Designing a minibinder for phosphatidylethanolamine-binding protein

The target is phosphatidylethanolamine-binding protein: MQLTSPNFADRKPMSREHTCDGKNISPALEWSGVPQGTRSLVLIVDDPDAPDPAHPKMTWVHWVLYNIPATASALPEGVADKDLPEGTLQGINDWKKTGYGGPCPPIGEHRYFHKLYAVDVILPDLMRPTKGKLEKAMDGHVLSKAELVGLYER

The starting binder is: NEKELERKKKIALAFKLFAEYDEKSQKLKKDFREKNGDGEESEEELEDLADDFKSKYIDSMGGEALEYV

The two are predicted to dock like this:
Amino acid sequence: MQLTSPNFADRKPMSREHTCDGKNISPALEWSGVPQGTRSLVLIVDDPDAPDPAHPKMTWVHWVLYNIPATASALPEGVADKDLPEGTLQGINDWKKTGYGGPCPPIGEHRYFHKLYAVDVILPDLMRPTKGKLEKAMDGHVLSKAELVGLYER
Amino acid sequence: NEKELERKKKIALAFKLFAEYDEKSQKLKKDFREKNGDGEESEEELEDLADDFKSKYIDSMGGEALEYV
Repeated sequence: MQLTSPNFADRKPMSREHTCDGKNISPALEWSGVPQGTRSLVLIVDDPDAPDPAHPKMTWVHWVLYNIPATASALPEGVADKDLPEGTLQGINDWKKTGYGGPCPPIGEHRYFHKLYAVDVILPDLMRPTKGKLEKAMDGHVLSKAELVGLYER
Repeated sequence: NEKELERKKKIALAFKLFAEYDEKSQKLKKDFREKNGDGEESEEELEDLADDFKSKYIDSMGGEALEYV
């Protein structure tokens, strides 16, 4: 399984449009090679470098989506909630909101990990789960993982 | 200017709060494992407690500290 973006290459800078310095909109994401037996997809975007990559203290969660239909192959740039693939549910980011929150690093160049999981189940409505609760619900169900890393420094 | 000073103050507050979170999170995990061990069932319970602690700690942070992540 592969995850890419037309907006940035793996381990390369993200546009300020996706950040607090611009429109704060989600990047476009595209994927392929979803395994047979996949029932749904999970997207988790997080930053392990908060507040400083030289002295990281917390992984900050930027976006949580689950139950993305196995037939979906992309999310458009700045996807609105109403335009998410049918059946997609949202969890909360670490600002305690659903939806994408963009990079706003206080110091240094941070890594923003876009992680896509193919899972062999359709999860029940977990009622806006955290990343941690979603990861626990996925445990034992992950068929494949793909990763795309965007970089941003202010 | 006043803008840059205010930005520096907010960043300093964020660093203090993230460092305090890390210290307390590590102590929570250490204390739990000393009492309950590190078996599969204990580690699952610790994952829930650690997730809940992170969530509550973020709730206790001011909105100014949350601007810079």

None of these binders has been made or tested, so every structure and binding outcome here is a computed prediction.

The first round applies Asp22→Met to the starting binder, the initial working design. Asp22, in helix 1, rests against target Lys57 and forms a salt bridge with it. Would the variant be predicted to bind less well? No, about as well. Met22 still lies against Lys57, which suggests the charge pairing is dispensable. The working design keeps Asp22.

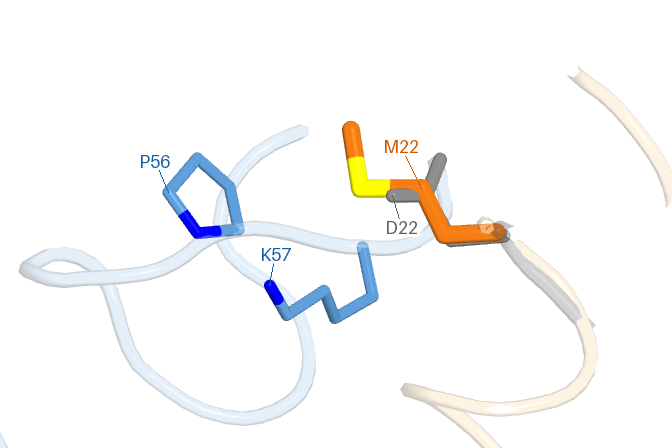
Asp22→Met beside target Pro56 and Lys57, with the old side chain gray, the new one orange and target residues blue. These views use one predicted model apiece and draw its polar contacts as dashes; only those that persist from model to model count as bonds in the text.

Val69→Phe changes the binder's terminal residue, which touches target Trp60 and Trp95 and shares a backbone hydrogen bond with Cys104. Does the variant lose predicted affinity? Yes, and Val69 stays. Phe69 retains the hydrogen bond and Trp60 contact but loses Trp95, perhaps because a bulky ring fits poorly beside the tryptophans.

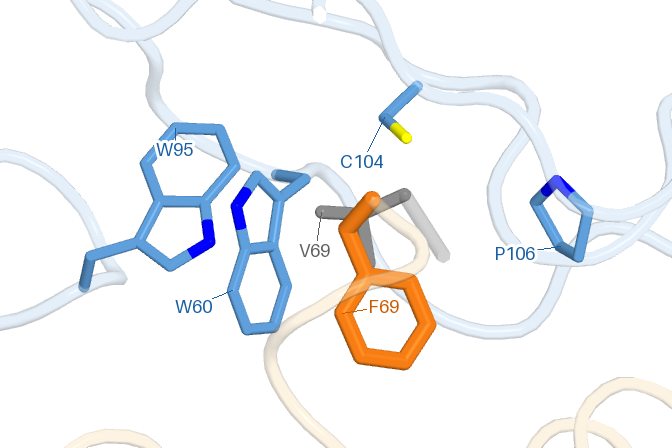
Val69→Phe with target Trp60, Trp95, Cys104 and Pro106.

Binder Phe18, in helix 1, sits among target Pro51, Lys57, Met58 and Trp60. Does Phe18→Asn favor or disfavor modelled binding? It strongly disfavors it and is dropped. Asn18 reaches only Pro51 and Lys57, and is probably too short and polar to cover this largely nonpolar patch.

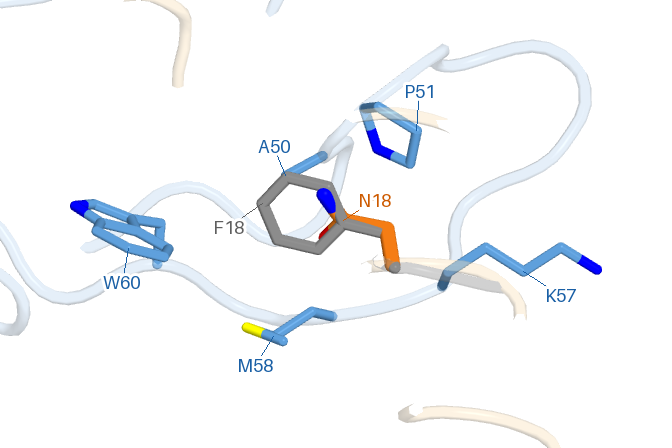
Phe18→Asn with target Pro51, Lys57, Met58 and Trp60.

Asp22→His/Asp38→Thr/Glu47→Lys replaces the salt-bridge partner of target Lys57, plus loop and helix 2 residues with no lasting target contact. Is the variant expected to gain or lose affinity? It loses a great deal and is discarded. His22 touches Lys57 without the bridge, and binder Asp48 parts from target Lys136, though some packing appears elsewhere. The shift toward positive charge may suit this lysine-rich surface poorly, but no single replacement can be blamed.

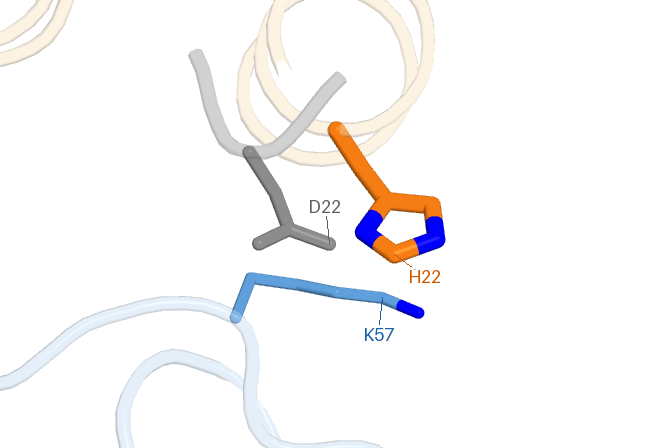
Asp22→His beside target Lys57.

The next round tries Ile11→Met/Asp51→Met/Ile58→Glu. Binder Ile11 touches target Pro106, Asp51 bonds with target Thr130 and Lys133, and Ile58 nestles among target Met58, Trp60, Asp94 and Lys96. Is predicted binding better or worse than the working design's? Far worse, so none is kept. Met11 holds on to Pro106, but Met51 only grazes target Lys96 and Thr130, and Glu58 scarcely reaches target Trp95. Losing a salt bridge and putting charge in a packed position may both contribute.

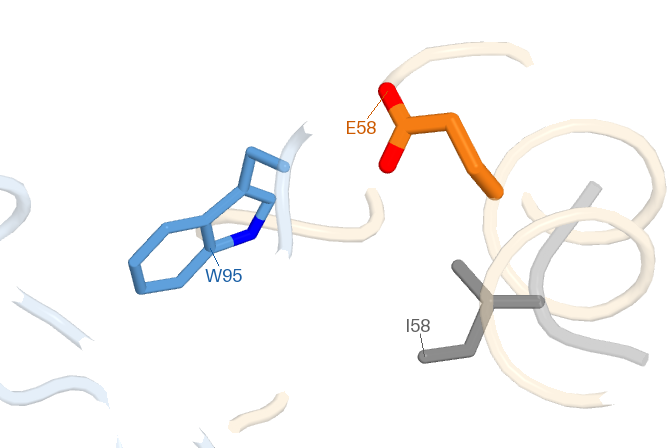
Ile58→Glu near target Trp95, with the old binder laid onto the new pose.

Asp51→Ser alters only the helix 2 residue that hydrogen-bonds to target Thr130 and pairs with Lys133. Would this variant bind less well in the model? Yes, much less well, and Asp51 stays. Ser51 merely brushes target Gly132, and neighboring binder Asp52 also loses its bridge to Lys133. The carboxylate at position 51 appears to anchor this stretch of helix.

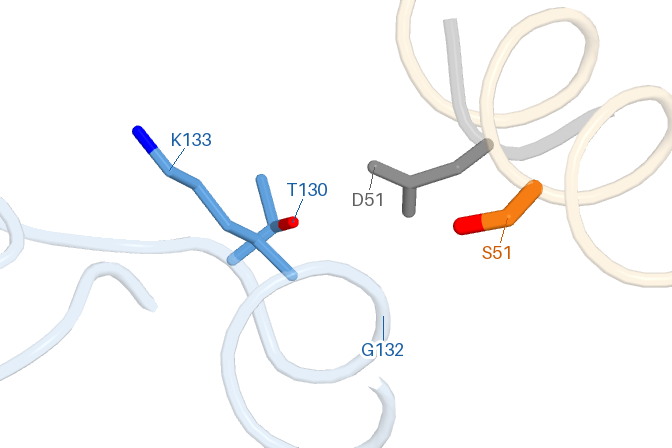
Asp51→Ser with target Thr130, Gly132 and Lys133.

Glu44→Pro/Asp52→Asn/Lys54→Leu falls entirely in binder helix 2. Glu44 lies near the like-charged target Asp139, and Asp52 pairs with target Lys133. Lys54 touches target Met58, hydrogen-bonds to the Thr59 backbone and forms a salt bridge with Asp94. Does the variant lose computed affinity? Yes, heavily, and it is set aside. No reliable bound arrangement emerges, so contacts cannot explain the loss. Removing charged partners and introducing a helix-disrupting proline are possible causes.

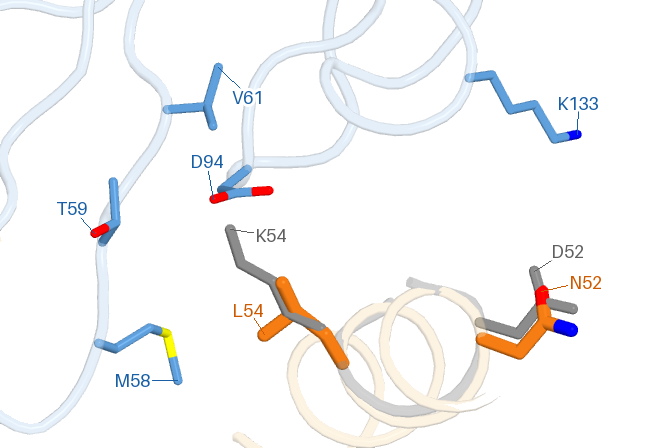
Lys54→Leu/Asp52→Asn with target Met58, Thr59, Asp94 and Lys133.

Binder Phe18 covers the target's Pro51 and Trp60 patch, Asp48 pairs with target Lys136, and Tyr68 leans on target Pro106. Does Phe18→Trp/Asp48→Leu/Tyr68→Asn favor or disfavor predicted binding? It greatly disfavors it and is not adopted. Trp18 adds target Ala50, and Asn68 keeps Pro106 while hydrogen-bonding to target Arg154. However, Leu48 cannot form a salt bridge, and binder Asp52 loses its own with target Lys133. Those losses may outweigh the gains.

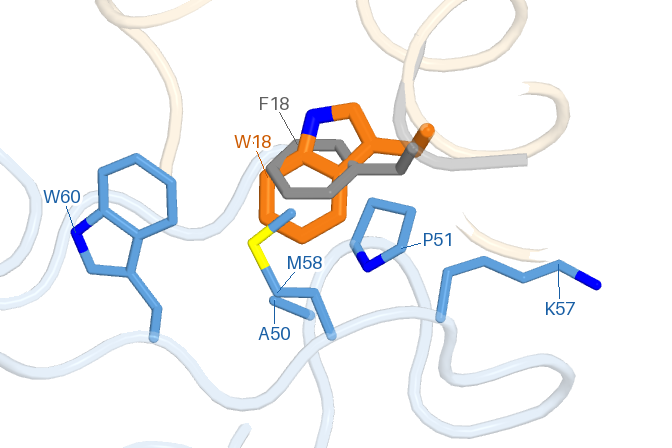
Phe18→Trp with target Ala50, Pro51, Lys57, Met58 and Trp60.

Another round combines Phe15→Asp/Ile58→Val/Asp59→Glu. Binder Phe15 touches target Pro51, Asp52, Pro106 and Ile107, Ile58 fills the site beside target Trp60, and Asp59 pairs with target Lys96. Does modelled affinity rise or fall? It falls, leaving the working design unchanged. Asp15 makes only glancing contact, Val58 loses target Asp94, and Glu59 gives up the salt bridge. Each could plausibly contribute, through thinner packing or weaker charge pairing.

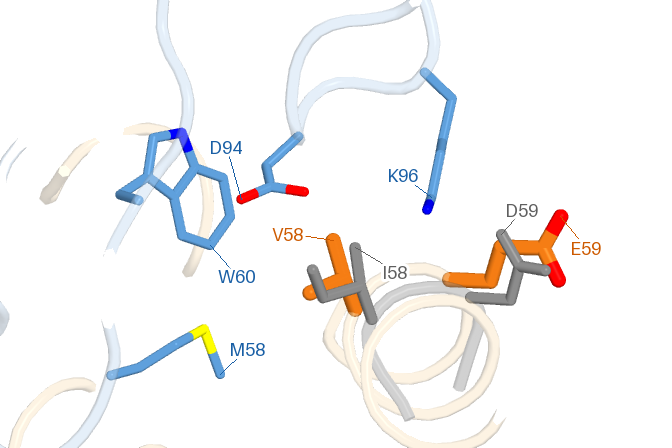
Ile58→Val/Asp59→Glu with target Met58, Trp60, Asp94 and Lys96.

Glu44→Gln neutralizes the binder charge lying close to target Asp139. Does that leave predicted binding better or worse? Worse, so it is not kept. Gln44 finds no stable partner. Binder Glu47 and Asp51 gain bridges to target Lys136 and Lys96, respectively, but helix 1 loses contacts with target Pro106 and Trp60. The binder seems to shift, sacrificing nonpolar packing.

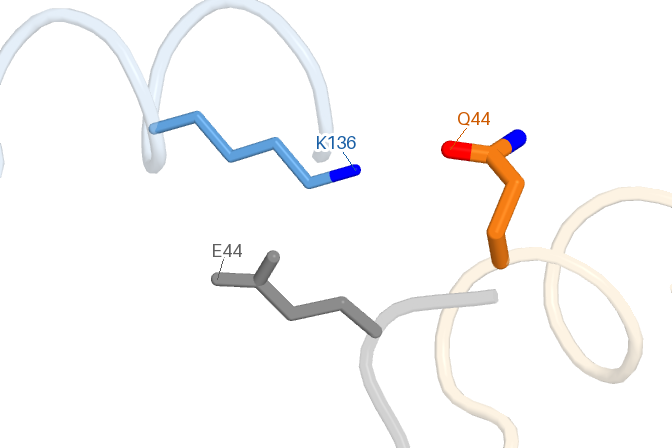
Glu44→Gln with target Lys136, the old binder laid onto the new pose.

Binder Tyr21 lies against target Met58, and Tyr68 against target Pro106. Leu66, in helix 3, touches target Trp60 and hydrogen-bonds through its backbone to Trp95. Would the Tyr21→Arg/Leu66→Val/Tyr68→Trp variant be expected to bind less well? Yes, far less well, and it is dropped. It cannot be placed on the target with confidence, so disrupted nonpolar packing is only a guess at the cause.

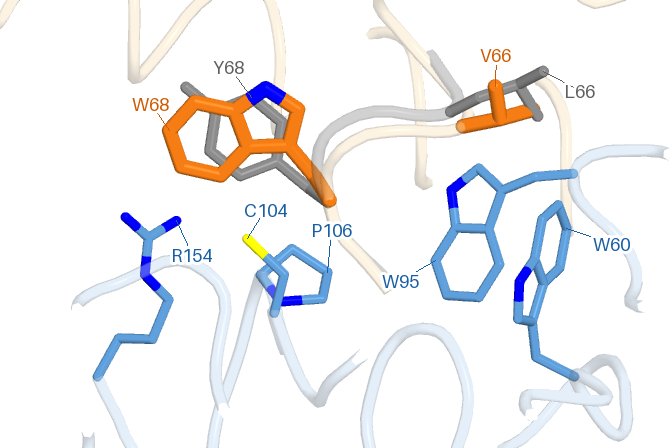
Leu66→Val/Tyr68→Trp with target Trp60, Trp95, Pro106 and Arg154.

Phe18→Leu removes the binder ring that meets target Pro51, Lys57, Met58 and Trp60. Does the variant lose predicted affinity? No, affinity is roughly preserved, though the replacement is not carried forward. Leu18 keeps all those partners except Trp60. Set beside the asparagine result, this suggests that nonpolar bulk reaching Met58 matters more than aromatic character.

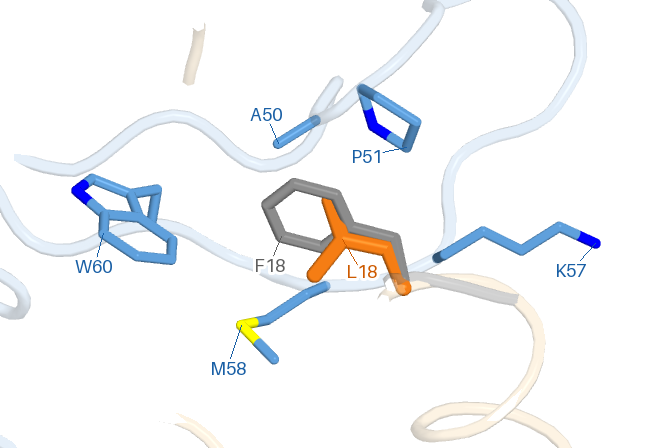
Phe18→Leu with target Pro51, Lys57, Met58 and Trp60.

Binder Asp59, in helix 2, forms a salt bridge with target Lys96. Does Asp59→Tyr favor or disfavor computed binding? It disfavors it, and Asp59 remains. Tyr59 makes no sustained contact, and binder Ser55 loses its backbone hydrogen bond to Lys96. The aspartate probably helps hold that lysine within a small polar network.

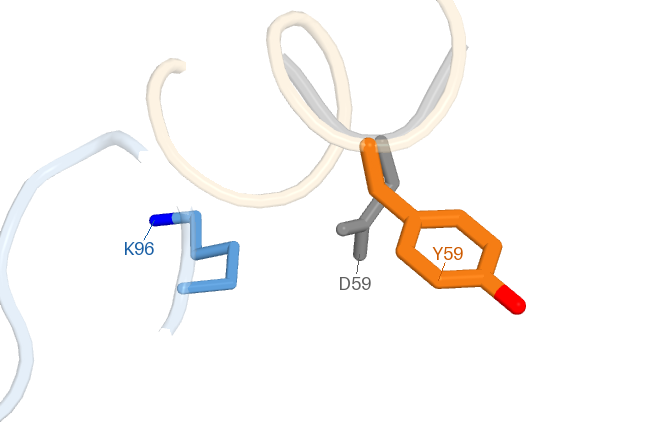
Asp59→Tyr beside target Lys96.

Phe15→Trp/Asp22→Asn/Asp52→Glu enlarges the binder ring beside target Pro51 and Pro106 and alters the acids paired with target Lys57 and Lys133. Is affinity predicted to be gained or lost? Lost, so the working design stands. Trp15 trades Pro106 for target His55, Asn22 touches Lys57 without a bridge, and Glu52 disengages. Since methionine is tolerated at position 22, the other replacements are likelier causes, though neither is tried alone.

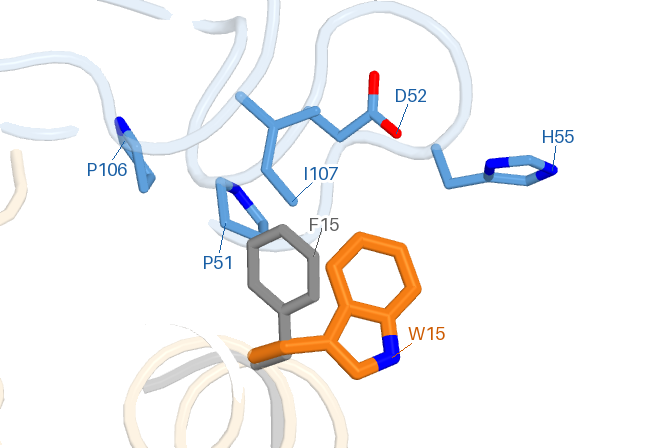
Phe15→Trp with target Pro51, Asp52, His55, Pro106 and Ile107.

Binder Ser55, in helix 2, hydrogen-bonds to target Lys96 through both backbone and side chain. Does Ser55→Gln leave modelled binding better or worse? Neither, as binding looks about equal, and Ser55 is retained. Gln55 preserves those bonds and also touches target Thr130. Either polar side chain appears adequate for holding the lysine.

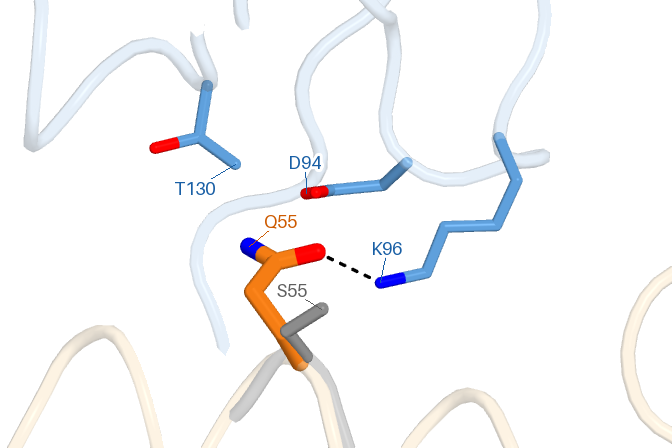
Ser55→Gln with target Asp94, Lys96 and Thr130.

Phe15→Val shrinks the helix 1 residue that spans target Pro51, Asp52, Pro106 and Ile107. Would the variant be predicted to bind less well? No, better, and it becomes the working design. Val15 touches only Pro51, but binder Ile11 now reaches Ile107 and binder Phe18 reaches target Ala50. A compact nonpolar residue may let the helix settle more comfortably, without aspartate's charge or the bulk of a ring.

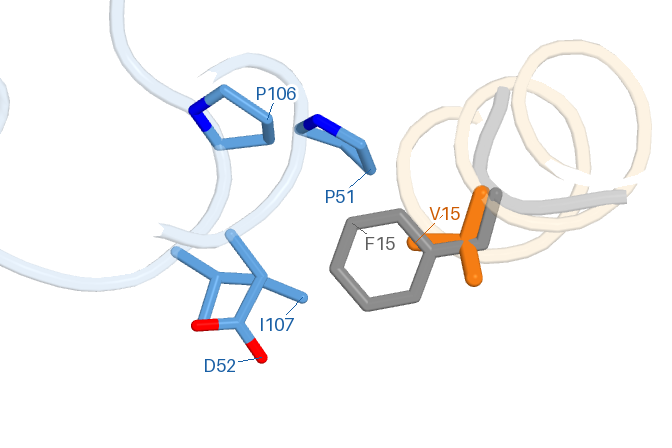
Phe15→Val with target Pro51, Asp52, Pro106 and Ile107.

With Val15 in place, the next round tries Ala14→Leu/Phe18→Met/Glu44→Ser. Binder Ala14 has no regular target partner, Phe18 covers target Ala50, Pro51, Lys57, Met58 and Trp60, and Glu44 sits near target Asp139. Does the variant lose predicted affinity? No, it gains, and all three replacements are kept. Leu14 reaches target Pro106, Met18 retains the ring's partners, and Ser44 hydrogen-bonds to target Lys136 through backbone and side chain. Binder Asp51 also settles against target Gly132. Added packing and hydrogen bonds in place of repulsion may explain the gain, but the contributions cannot be separated.

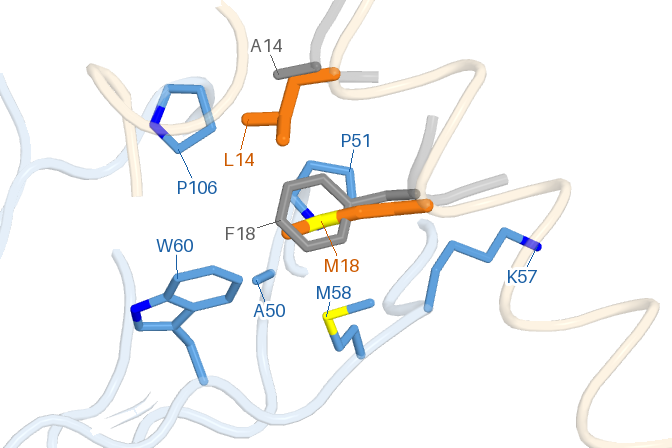
Phe18→Met/Ala14→Leu with target Ala50, Pro51, Lys57, Met58, Trp60 and Pro106.

The best design overall carries Ala14→Leu/Phe15→Val/Phe18→Met/Glu44→Ser, has a confidently modelled interface and is predicted to bind better than the starting binder. Its sequence is: NEKELERKKKIALLVKLMAEYDEKSQKLKKDFREKNGDGEESESELEDLADDFKSKYIDSMGGEALEYV

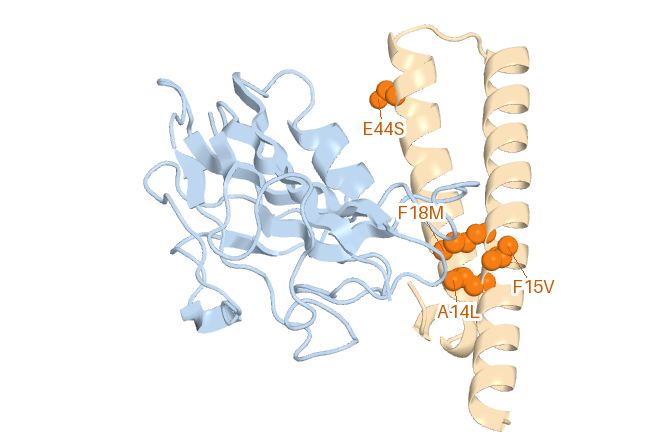
The whole final complex, with the target pale blue, the binder pale orange and side chains that differ from the start as orange spheres.

What does this target want from a binder? The predictions favor a nonpolar face on helix 1, with Ile11 and Leu14 against target Pro106, a compact valine at 15, and a sizeable hydrophobic residue at 18, such as phenylalanine, leucine or methionine. They also favor keeping binder Tyr21, Ile58, Leu66, Tyr68 and Val69 around target Met58, Trp60, Trp95 and Pro106, although only Val69 is probed alone.

Along helix 2, the predictions favor partners for the target's lysines: above all binder Asp51 for Lys133, then Asp59 and a hydrogen-bonding residue at 55 for Lys96. Combined replacements lend less direct support to binder Asp48 and Ser44 facing target Lys136, and to binder Lys54 facing target Asp94. The changes to avoid are a small polar residue at 18, a bulky ring at 69, loss of the acids at 51 and 59, and probably charge at 15 or 58. Neither a larger side chain nor the removal of an apparent repulsion guarantees better predicted binding.